# Shaping a nanobody against a bacterial NAD(P)H-binding protein

Our target is a bacterial NAD(P)H-binding protein: MWHVVWCHHKSIIKAMKELGVCRLIDWATPSVHYSKDARSLITIVPGILAGIAFPKAKKEIIAIADAIQSGNLDWTIVRFLAPKDTPYTGKVKVGFGDKKMSFNIAREDIAAFMVKQVESSEYMHSMPIIGS

Our starting binder is this nanobody: DVQLQESGGGSVQAGGSLTLSCTASGLTYNILATGWYRQAPGKERELIATILSGGITDYKDSVQGRFIITRDNTGDNTKSTVTLQMNRLKPEDTAVYYCNTLLLRTFEETWGQGTRVTVSS

Backbone model:
Amino acid sequence: MWHVVWCHHKSIIKAMKELGVCRLIDWATPSVHYSKDARSLITIVPGILAGIAFPKAKKEIIAIADAIQSGNLDWTIVRFLAPKDTPYTGKVKVGFGDKKMSFNIAREDIAAFMVKQVESSEYMHSMPIIGS
Amino acid sequence: DVQLQESGGGSVQAGGSLTLSCTASGLTYNILATGWYRQAPGKERELIATILSGGITDYKDSVQGRFIITRDNTGDNTKSTVTLQMNRLKPEDTAVYYCNTLLLRTFEETWGQGTRVTVSS
């Protein structure tokens, strides 16, 4: 699992104390549940399939998500399922199981969305599901 | 692609039973999962029962043990019927029930038109 971490180091005053706030942009699948998720096929089915096919991986990705949520970081966990080598569209649907979308999504659209989160607070401490 | 046709709604007294059916036609081998949602007056639509193409089921706690979702794939790969057997019905089960599919290749949802269930006390 790849993680993207940006850390903001505070001024010289921080050098006399501990580290500053870190921005963490990570990813997961919809098998990781979020407290604001709607109960839908989009939020239920991926978890069932992961539990059958990849039970150890599912347990690990949930544990990682829990650790991130319990930390002192400014985290966002972007959830997606089916990255594709199709052309960039600039049209990403975002939801929590309550929005019609396809899980097929261009890799460049995922990357652009994740990069946008570096300086955005819109999904701070949140786990948006993205699709097309 | 895939089209859905729902049937079996109606009125019943509390404690009664109803069977809803959802017939999918078209490229039914592309169906990854079928779900039943319901929407009561003034409430949001909620997923209550799910069946995956492999036969695994999932239920919302409020219907667990009373509702049974099954699928019949009797040899015709152009049609698939999913059934929701609803037992020990309560007035709280009154809603419009919607069939919904999640497609394997497209990962898109397809919805039926809904069928009304009324449970009188």

We number each chain sequentially, without an antibody scheme. The target's site has a greasy helical face, made of Leu41, Ile44, Val45, Ile48, Leu49 and Ile52, with Arg39 and Ser40 in a loop beside it. A second stretch runs from Met101 to Asn104.

Every structure and outcome here is a model's prediction, plausible but untested. We compare each candidate with the parent sequence, the best design so far.

## Asp58 to Glu, Phe107 to Gly

In the binder's CDR2, Asp58 forms a salt bridge with target Arg39 and leans on Ile48. In CDR3, Phe107 lies against target Leu81, Ala82 and Phe103, pairing backbones with the last. With both edits, the predicted grip tightens, and this becomes the parent sequence.

Glu58 keeps the bridge and also reaches target Ile44, while Gly107 gives up most of the ring's contacts. Glutamate's extra reach may help, though we cannot separate the edits.

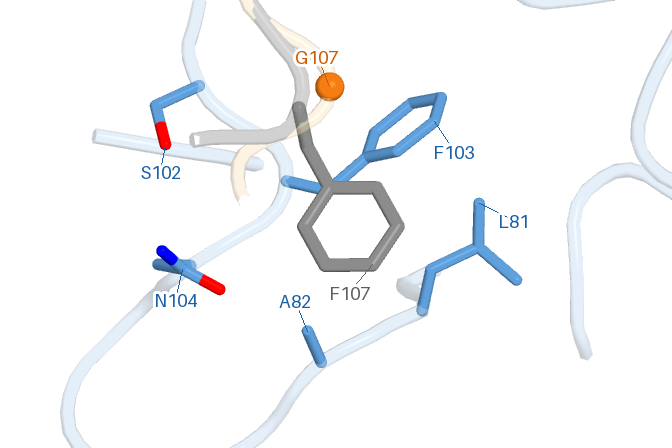
Phe107 to Gly near target Leu81, Ala82 and Phe103, with the old side chain gray, the new orange and the target blue. In every panel, a dashed line is a polar contact in that particular model; some don't hold up in repeat predictions, and the text doesn't count them.

## Ile56 to Met, Asn100 to Tyr, Thr106 to Val

Binder Ile56 touches target Ile52, Asn100 rests on target Leu41, and Thr106 makes backbone hydrogen bonds with target Ser102 and Phe103. Predicted affinity turns out about the same, so the parent stays.

Met56 keeps its contact, Tyr100 only grazes the target, and Val106 trades hydrogen bonds for packing on target Met101 and Ser102. Gains and losses may cancel.

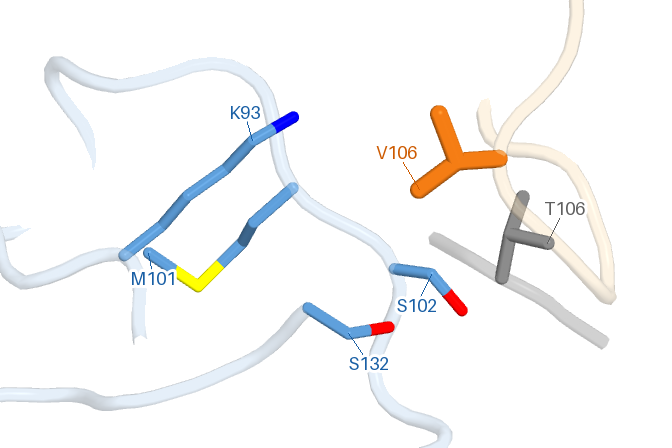
Thr106 to Val near target Met101 and Ser102, with the old binder overlaid on the new pose.

## Leu32 to Tyr, Ile56 to Phe, Leu102 to Glu

Binder Leu32, in CDR1, covers target Val45 and Leu49. Ile56 meets target Ile52, and Leu102 sits on target Leu41, Val45 and Phe103. We expect these edits to weaken binding greatly, and we keep the parent.

The model finds no reliable placement. Burying a charge among greasy residues is probably costly, and the two rings may crowd the helix.

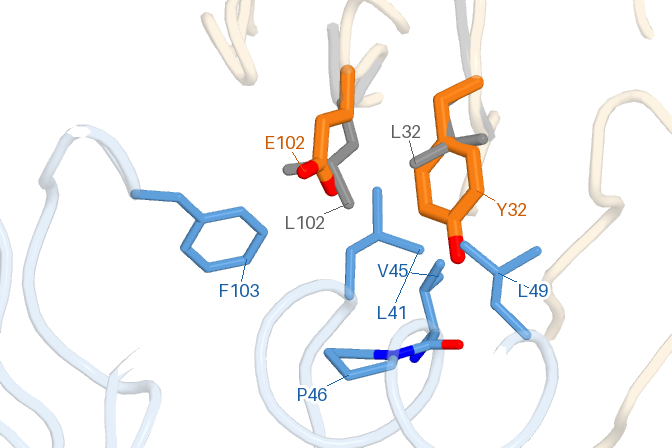
Leu32 to Tyr and Leu102 to Glu near target Leu41, Val45 and Leu49, overlaid on the parent's pose.

## Leu52 to Trp, Ile56 to Glu, Glu108 to Asp

Binder Leu52 lies on target Ile48 and Leu49, Ile56 on target Ile52, and Glu108 against target Ser102. Introducing these edits is predicted to lower binding sharply, so we discard them.

No dependable complex emerges. Tryptophan may be too bulky here, and glutamate is a poor partner for isoleucine.

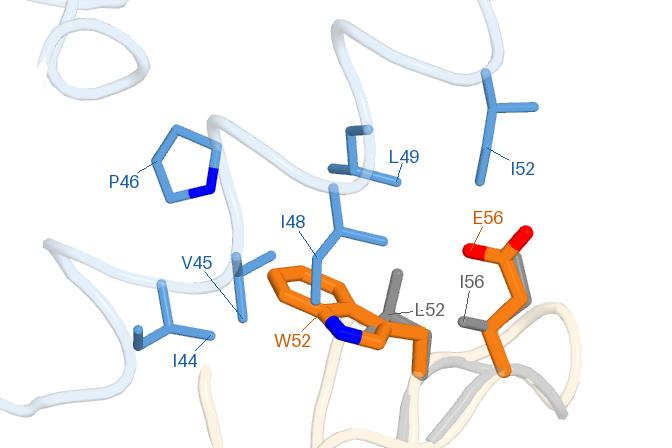
Leu52 to Trp and Ile56 to Glu near target Ile48, Leu49 and Ile52, overlaid on the parent's pose.

## Leu52 to Asp, Leu102 to Ile, Gly107 to Lys

Binder Leu52 and Leu102 both cover the helix, while Gly107 skims target Met101 and Phe103. After these edits the modelled grip is far looser, and the parent stands.

Ile102 keeps its packing and Lys107 pairs backbones with target Phe103, but Asp52 hardly reaches the helix. Binder Arg45 also comes near target Lys100, a like charge. Lost greasy contact and repulsion could both contribute.

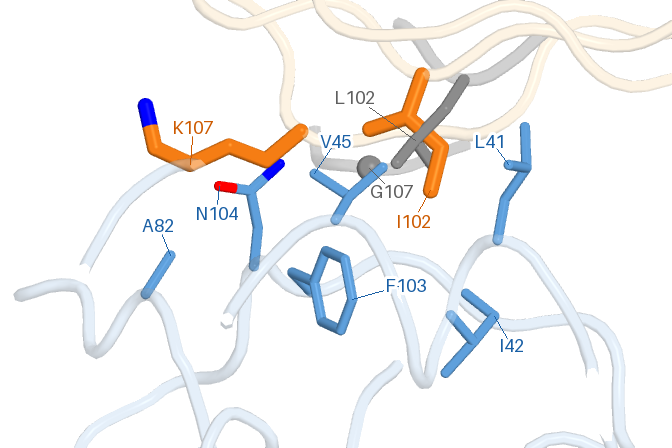
Leu102 to Ile and Gly107 to Lys near target Leu41, Val45, Ala82 and Phe103.

## Leu52 to Met, Ile56 to Val, Glu108 to Gly

Again, binder Leu52 touches target Ile48 and Leu49, Ile56 touches target Ile52, and Glu108 touches target Ser102. Computed affinity comes out higher, giving us a new parent sequence.

Met52 adds target Val45 to its contacts, and Val56 adds Ile48. Gly108 makes little contact, but the neighboring backbone bonds shift: binder Gly107 takes over target Phe103 from Thr106, which gains target Asn104. Better helix coverage and a more pliable loop are both plausible explanations.

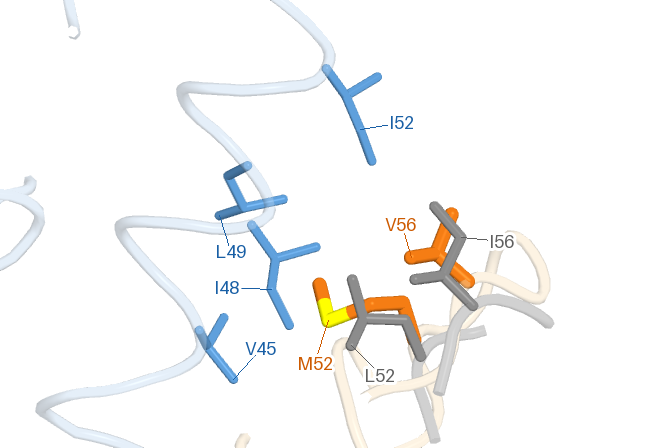
Leu52 to Met and Ile56 to Val beside target Val45, Ile48, Leu49 and Ile52.

## Gly35 to Asn

Binder Gly35, in CDR1, only brushes target Leu41. Our expectation is that asparagine weakens binding severely, so glycine stays.

The model cannot place this candidate with confidence. The edit stands alone, which suggests that glycine leaves room that target Leu41 needs.

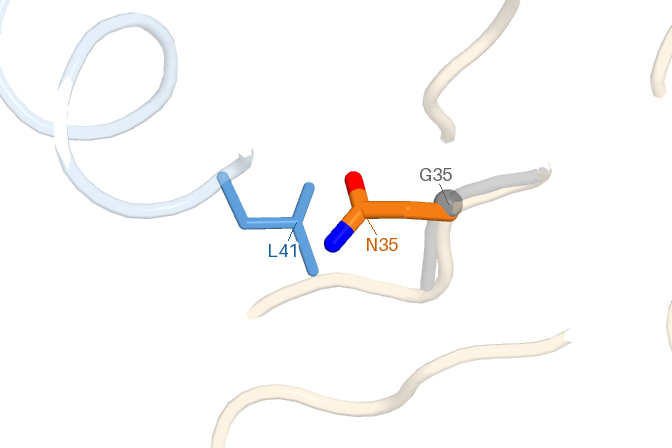
Gly35 to Asn beside target Leu41, overlaid on the parent's pose.

## Ala33 to Met, Asn100 to Gly

Binder Ala33 lightly touches target Leu41 and Val45, and Asn100 rests against Leu41. Introducing this pair lowers predicted binding greatly, and we drop it.

There is no trustworthy pose. Methionine may overfill a tight space, or glycine may loosen the base of CDR3.

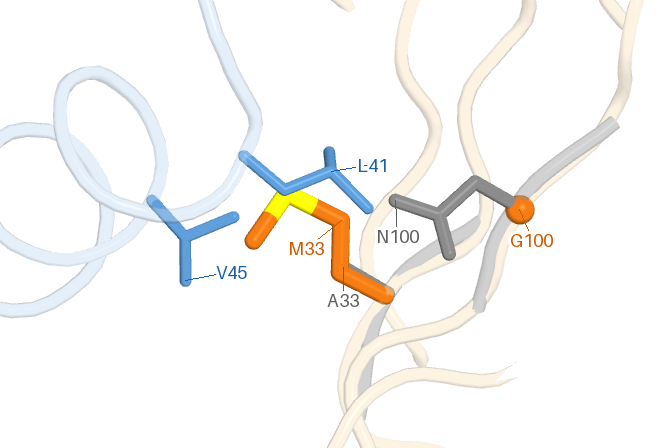
Ala33 to Met and Asn100 to Gly near target Leu41 and Val45, overlaid on the parent's pose.

## Met52 to Tyr, Asn100 to Leu, Arg105 to Tyr

Binder Met52 spans target Val45, Ile48 and Leu49. Asn100 meets target Leu41, and Arg105 makes a backbone hydrogen bond with target Asn104. With these edits the predicted grip loosens drastically, and the parent remains.

The placement is again uncertain. As with tryptophan, a ring at binder position 52 may fit badly, although neither ring appears as a lone edit.

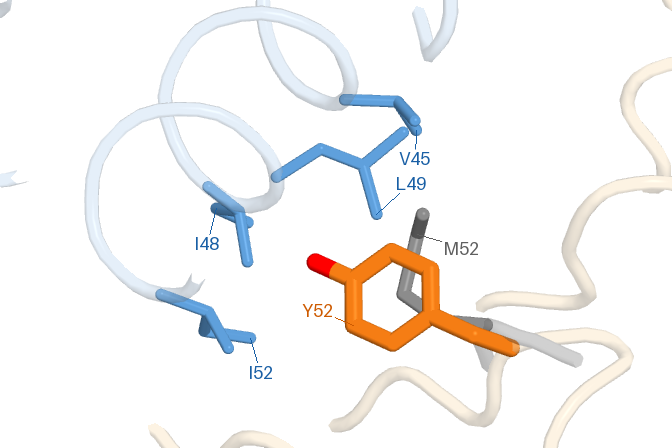
Met52 to Tyr beside target Val45, Ile48, Leu49 and Ile52.

## Asn30 to Arg

Binder Asn30, in CDR1, has no lasting contact with the target. Modelled affinity after the edit is essentially unchanged, so we keep asparagine.

Arginine finds no steady partner either, probably because this position lies outside the interface.

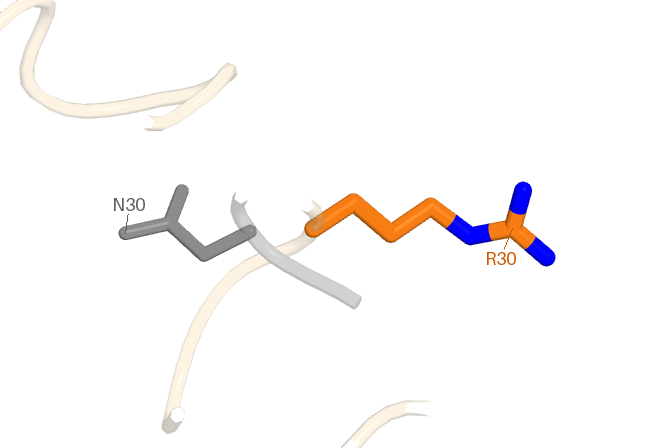
Asn30 to Arg, with no target residue close enough to draw.

## Gly35 to Met, Tyr59 to Pro

Binder Gly35 sits just by target Leu41, and Tyr59 makes a backbone hydrogen bond with target Arg39. We predict that these edits weaken binding greatly, and neither is kept.

No convincing complex forms. Methionine likely crowds the same space as asparagine, and proline, lacking an amide hydrogen, may disturb the binder's strand.

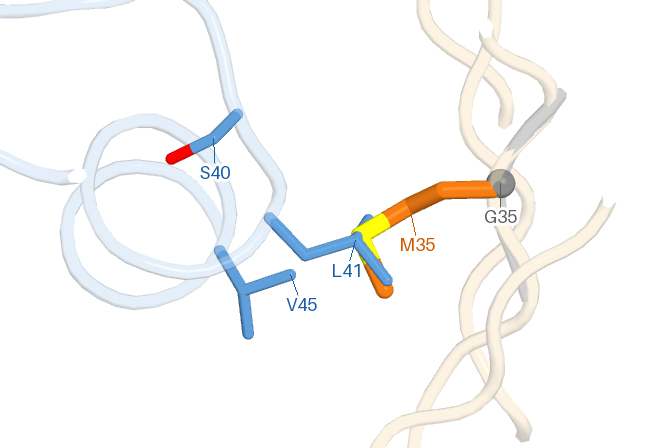
Gly35 to Met near target Ser40, Leu41 and Val45, overlaid on the parent's pose.

## Thr34 to Arg, Glu109 to Asp

Binder Thr34 grazes target Leu41, while Glu109 lies against target Ile42. Introducing both should, by the model, lower binding steeply, so the parent holds.

The model settles on no pose. Such modest contacts do not explain this, though arginine might disrupt the nanobody's own packing.

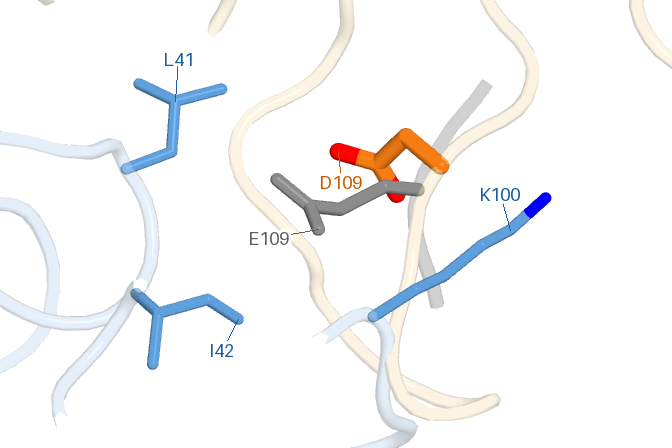
Glu109 to Asp near target Leu41, Ile42 and Lys100, overlaid on the parent's pose.

## Leu103 to His

Binder Leu103, in CDR3, has no steady target contact. With histidine the computed grip tightens, and this becomes the parent sequence.

His103 only brushes the target's Phe103, but binder Leu32 now packs on that ring, while Glu109 leaves target Ile42. The benefit may be indirect, through a resettling of the loops.

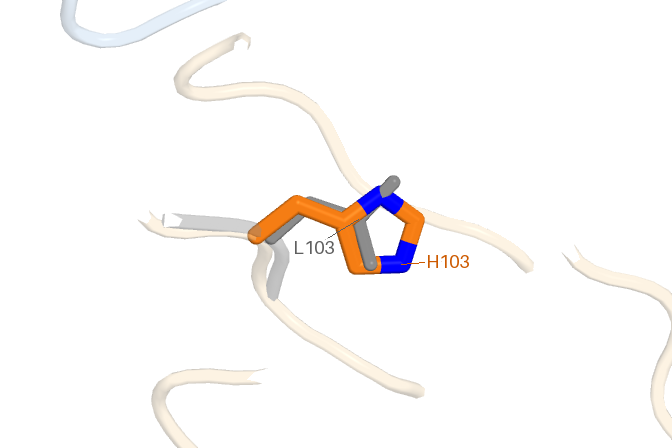
Leu103 to His, with no target residue close enough to draw.

## Leu104 to Phe

Binder Leu104 lies at the fringe of target Phe103. Predicted affinity following the edit turns out much the same, and leucine stays.

The new ring makes equally faint contact, so its extra surface apparently goes unused.

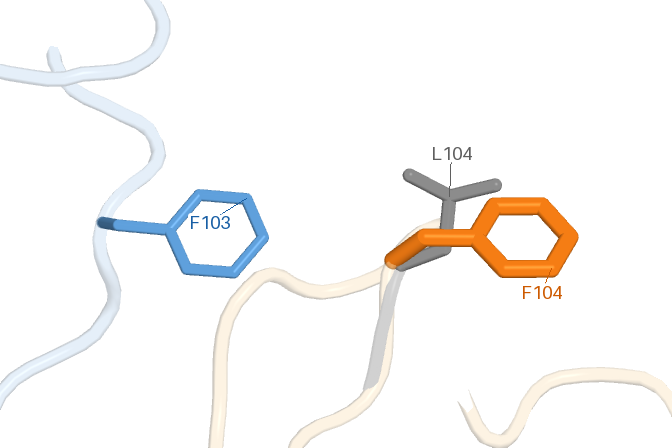
Leu104 to Phe near target Phe103.

## Glu58 to Lys, Thr101 to Lys

Binder Glu58 bridges to target Arg39 and lies along Ile44 and Ile48, while Thr101 skims target Leu41. We expect the two lysines to weaken binding greatly, and we leave them behind.

The model offers no reliable complex. Lys58 would turn attraction to target Arg39 into repulsion, though Lys101 may share the blame.

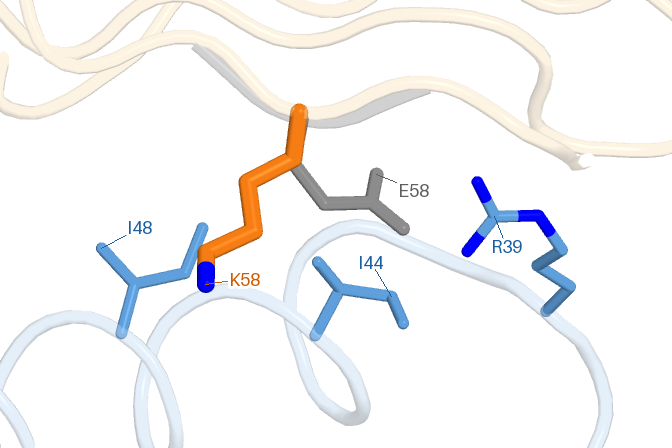
Glu58 to Lys near target Arg39, Ile44 and Ile48, overlaid on the parent's pose.

## Arg105 to Ala, Thr106 to Leu

Binder Arg105 and Thr106 both make backbone hydrogen bonds with target Asn104, and Thr106 makes another with Ser102. Introducing these edits lowers modelled binding substantially, so the parent stays.

Both bonds to target Asn104 survive, but the one to Ser102 goes. Binder Leu32 also leaves target Phe103, and Val56 leaves Ile48. The earlier Val106 candidate loses the Ser102 bond without harm, so a wider shift in fit seems the likelier cause.

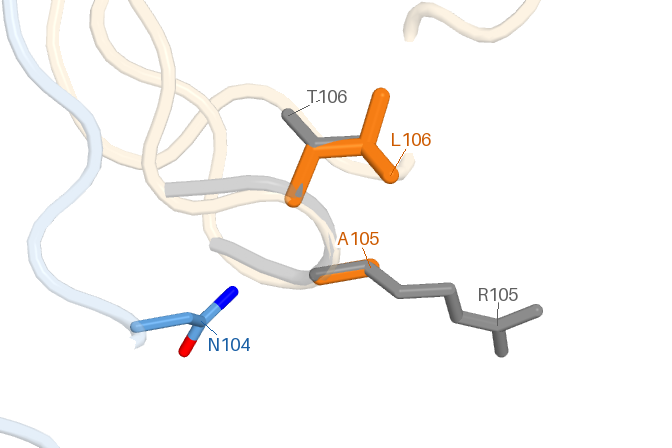
Arg105 to Ala and Thr106 to Leu near target Asn104.

## What this target wants

Our best design carries Leu52 to Met, Ile56 to Val, Asp58 to Glu, Leu103 to His, Phe107 to Gly and Glu108 to Gly. It is predicted to bind far better than the start, with a confidently modelled interface.

Its sequence is: DVQLQESGGGSVQAGGSLTLSCTASGLTYNILATGWYRQAPGKERELIATIMSGGVTEYKDSVQGRFIITRDNTGDNTKSTVTLQMNRLKPEDTAVYYCNTLHLRTGGETWGQGTRVTVSS

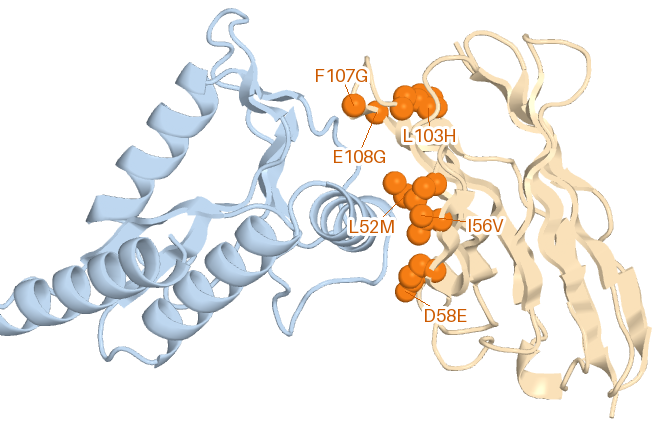
The final complex, with the target pale blue, the binder pale orange and the changed side chains as orange spheres.

The predictions favor covering the target's helix with medium-sized, nonaromatic, greasy side chains: binder Leu32, Met52, Val56 and Leu102. Target Leu41 is cradled by binder Tyr37, Leu47, Thr50 and Asn100, with Gly35 apparently leaving it room. Target Arg39 favors an acidic partner at binder position 58.

Along target Ser102 to Asn104, binder positions 105 to 107 hold on through backbone hydrogen bonds. The favored loop has histidine at 103 and glycines at 107 and 108, though only histidine's benefit is isolated.

The predictions argue most directly against a side chain at binder position 35. More tentatively, since those edits come in groups, they suggest avoiding rings or charges at the positions covering the helix, and a positive charge facing target Arg39.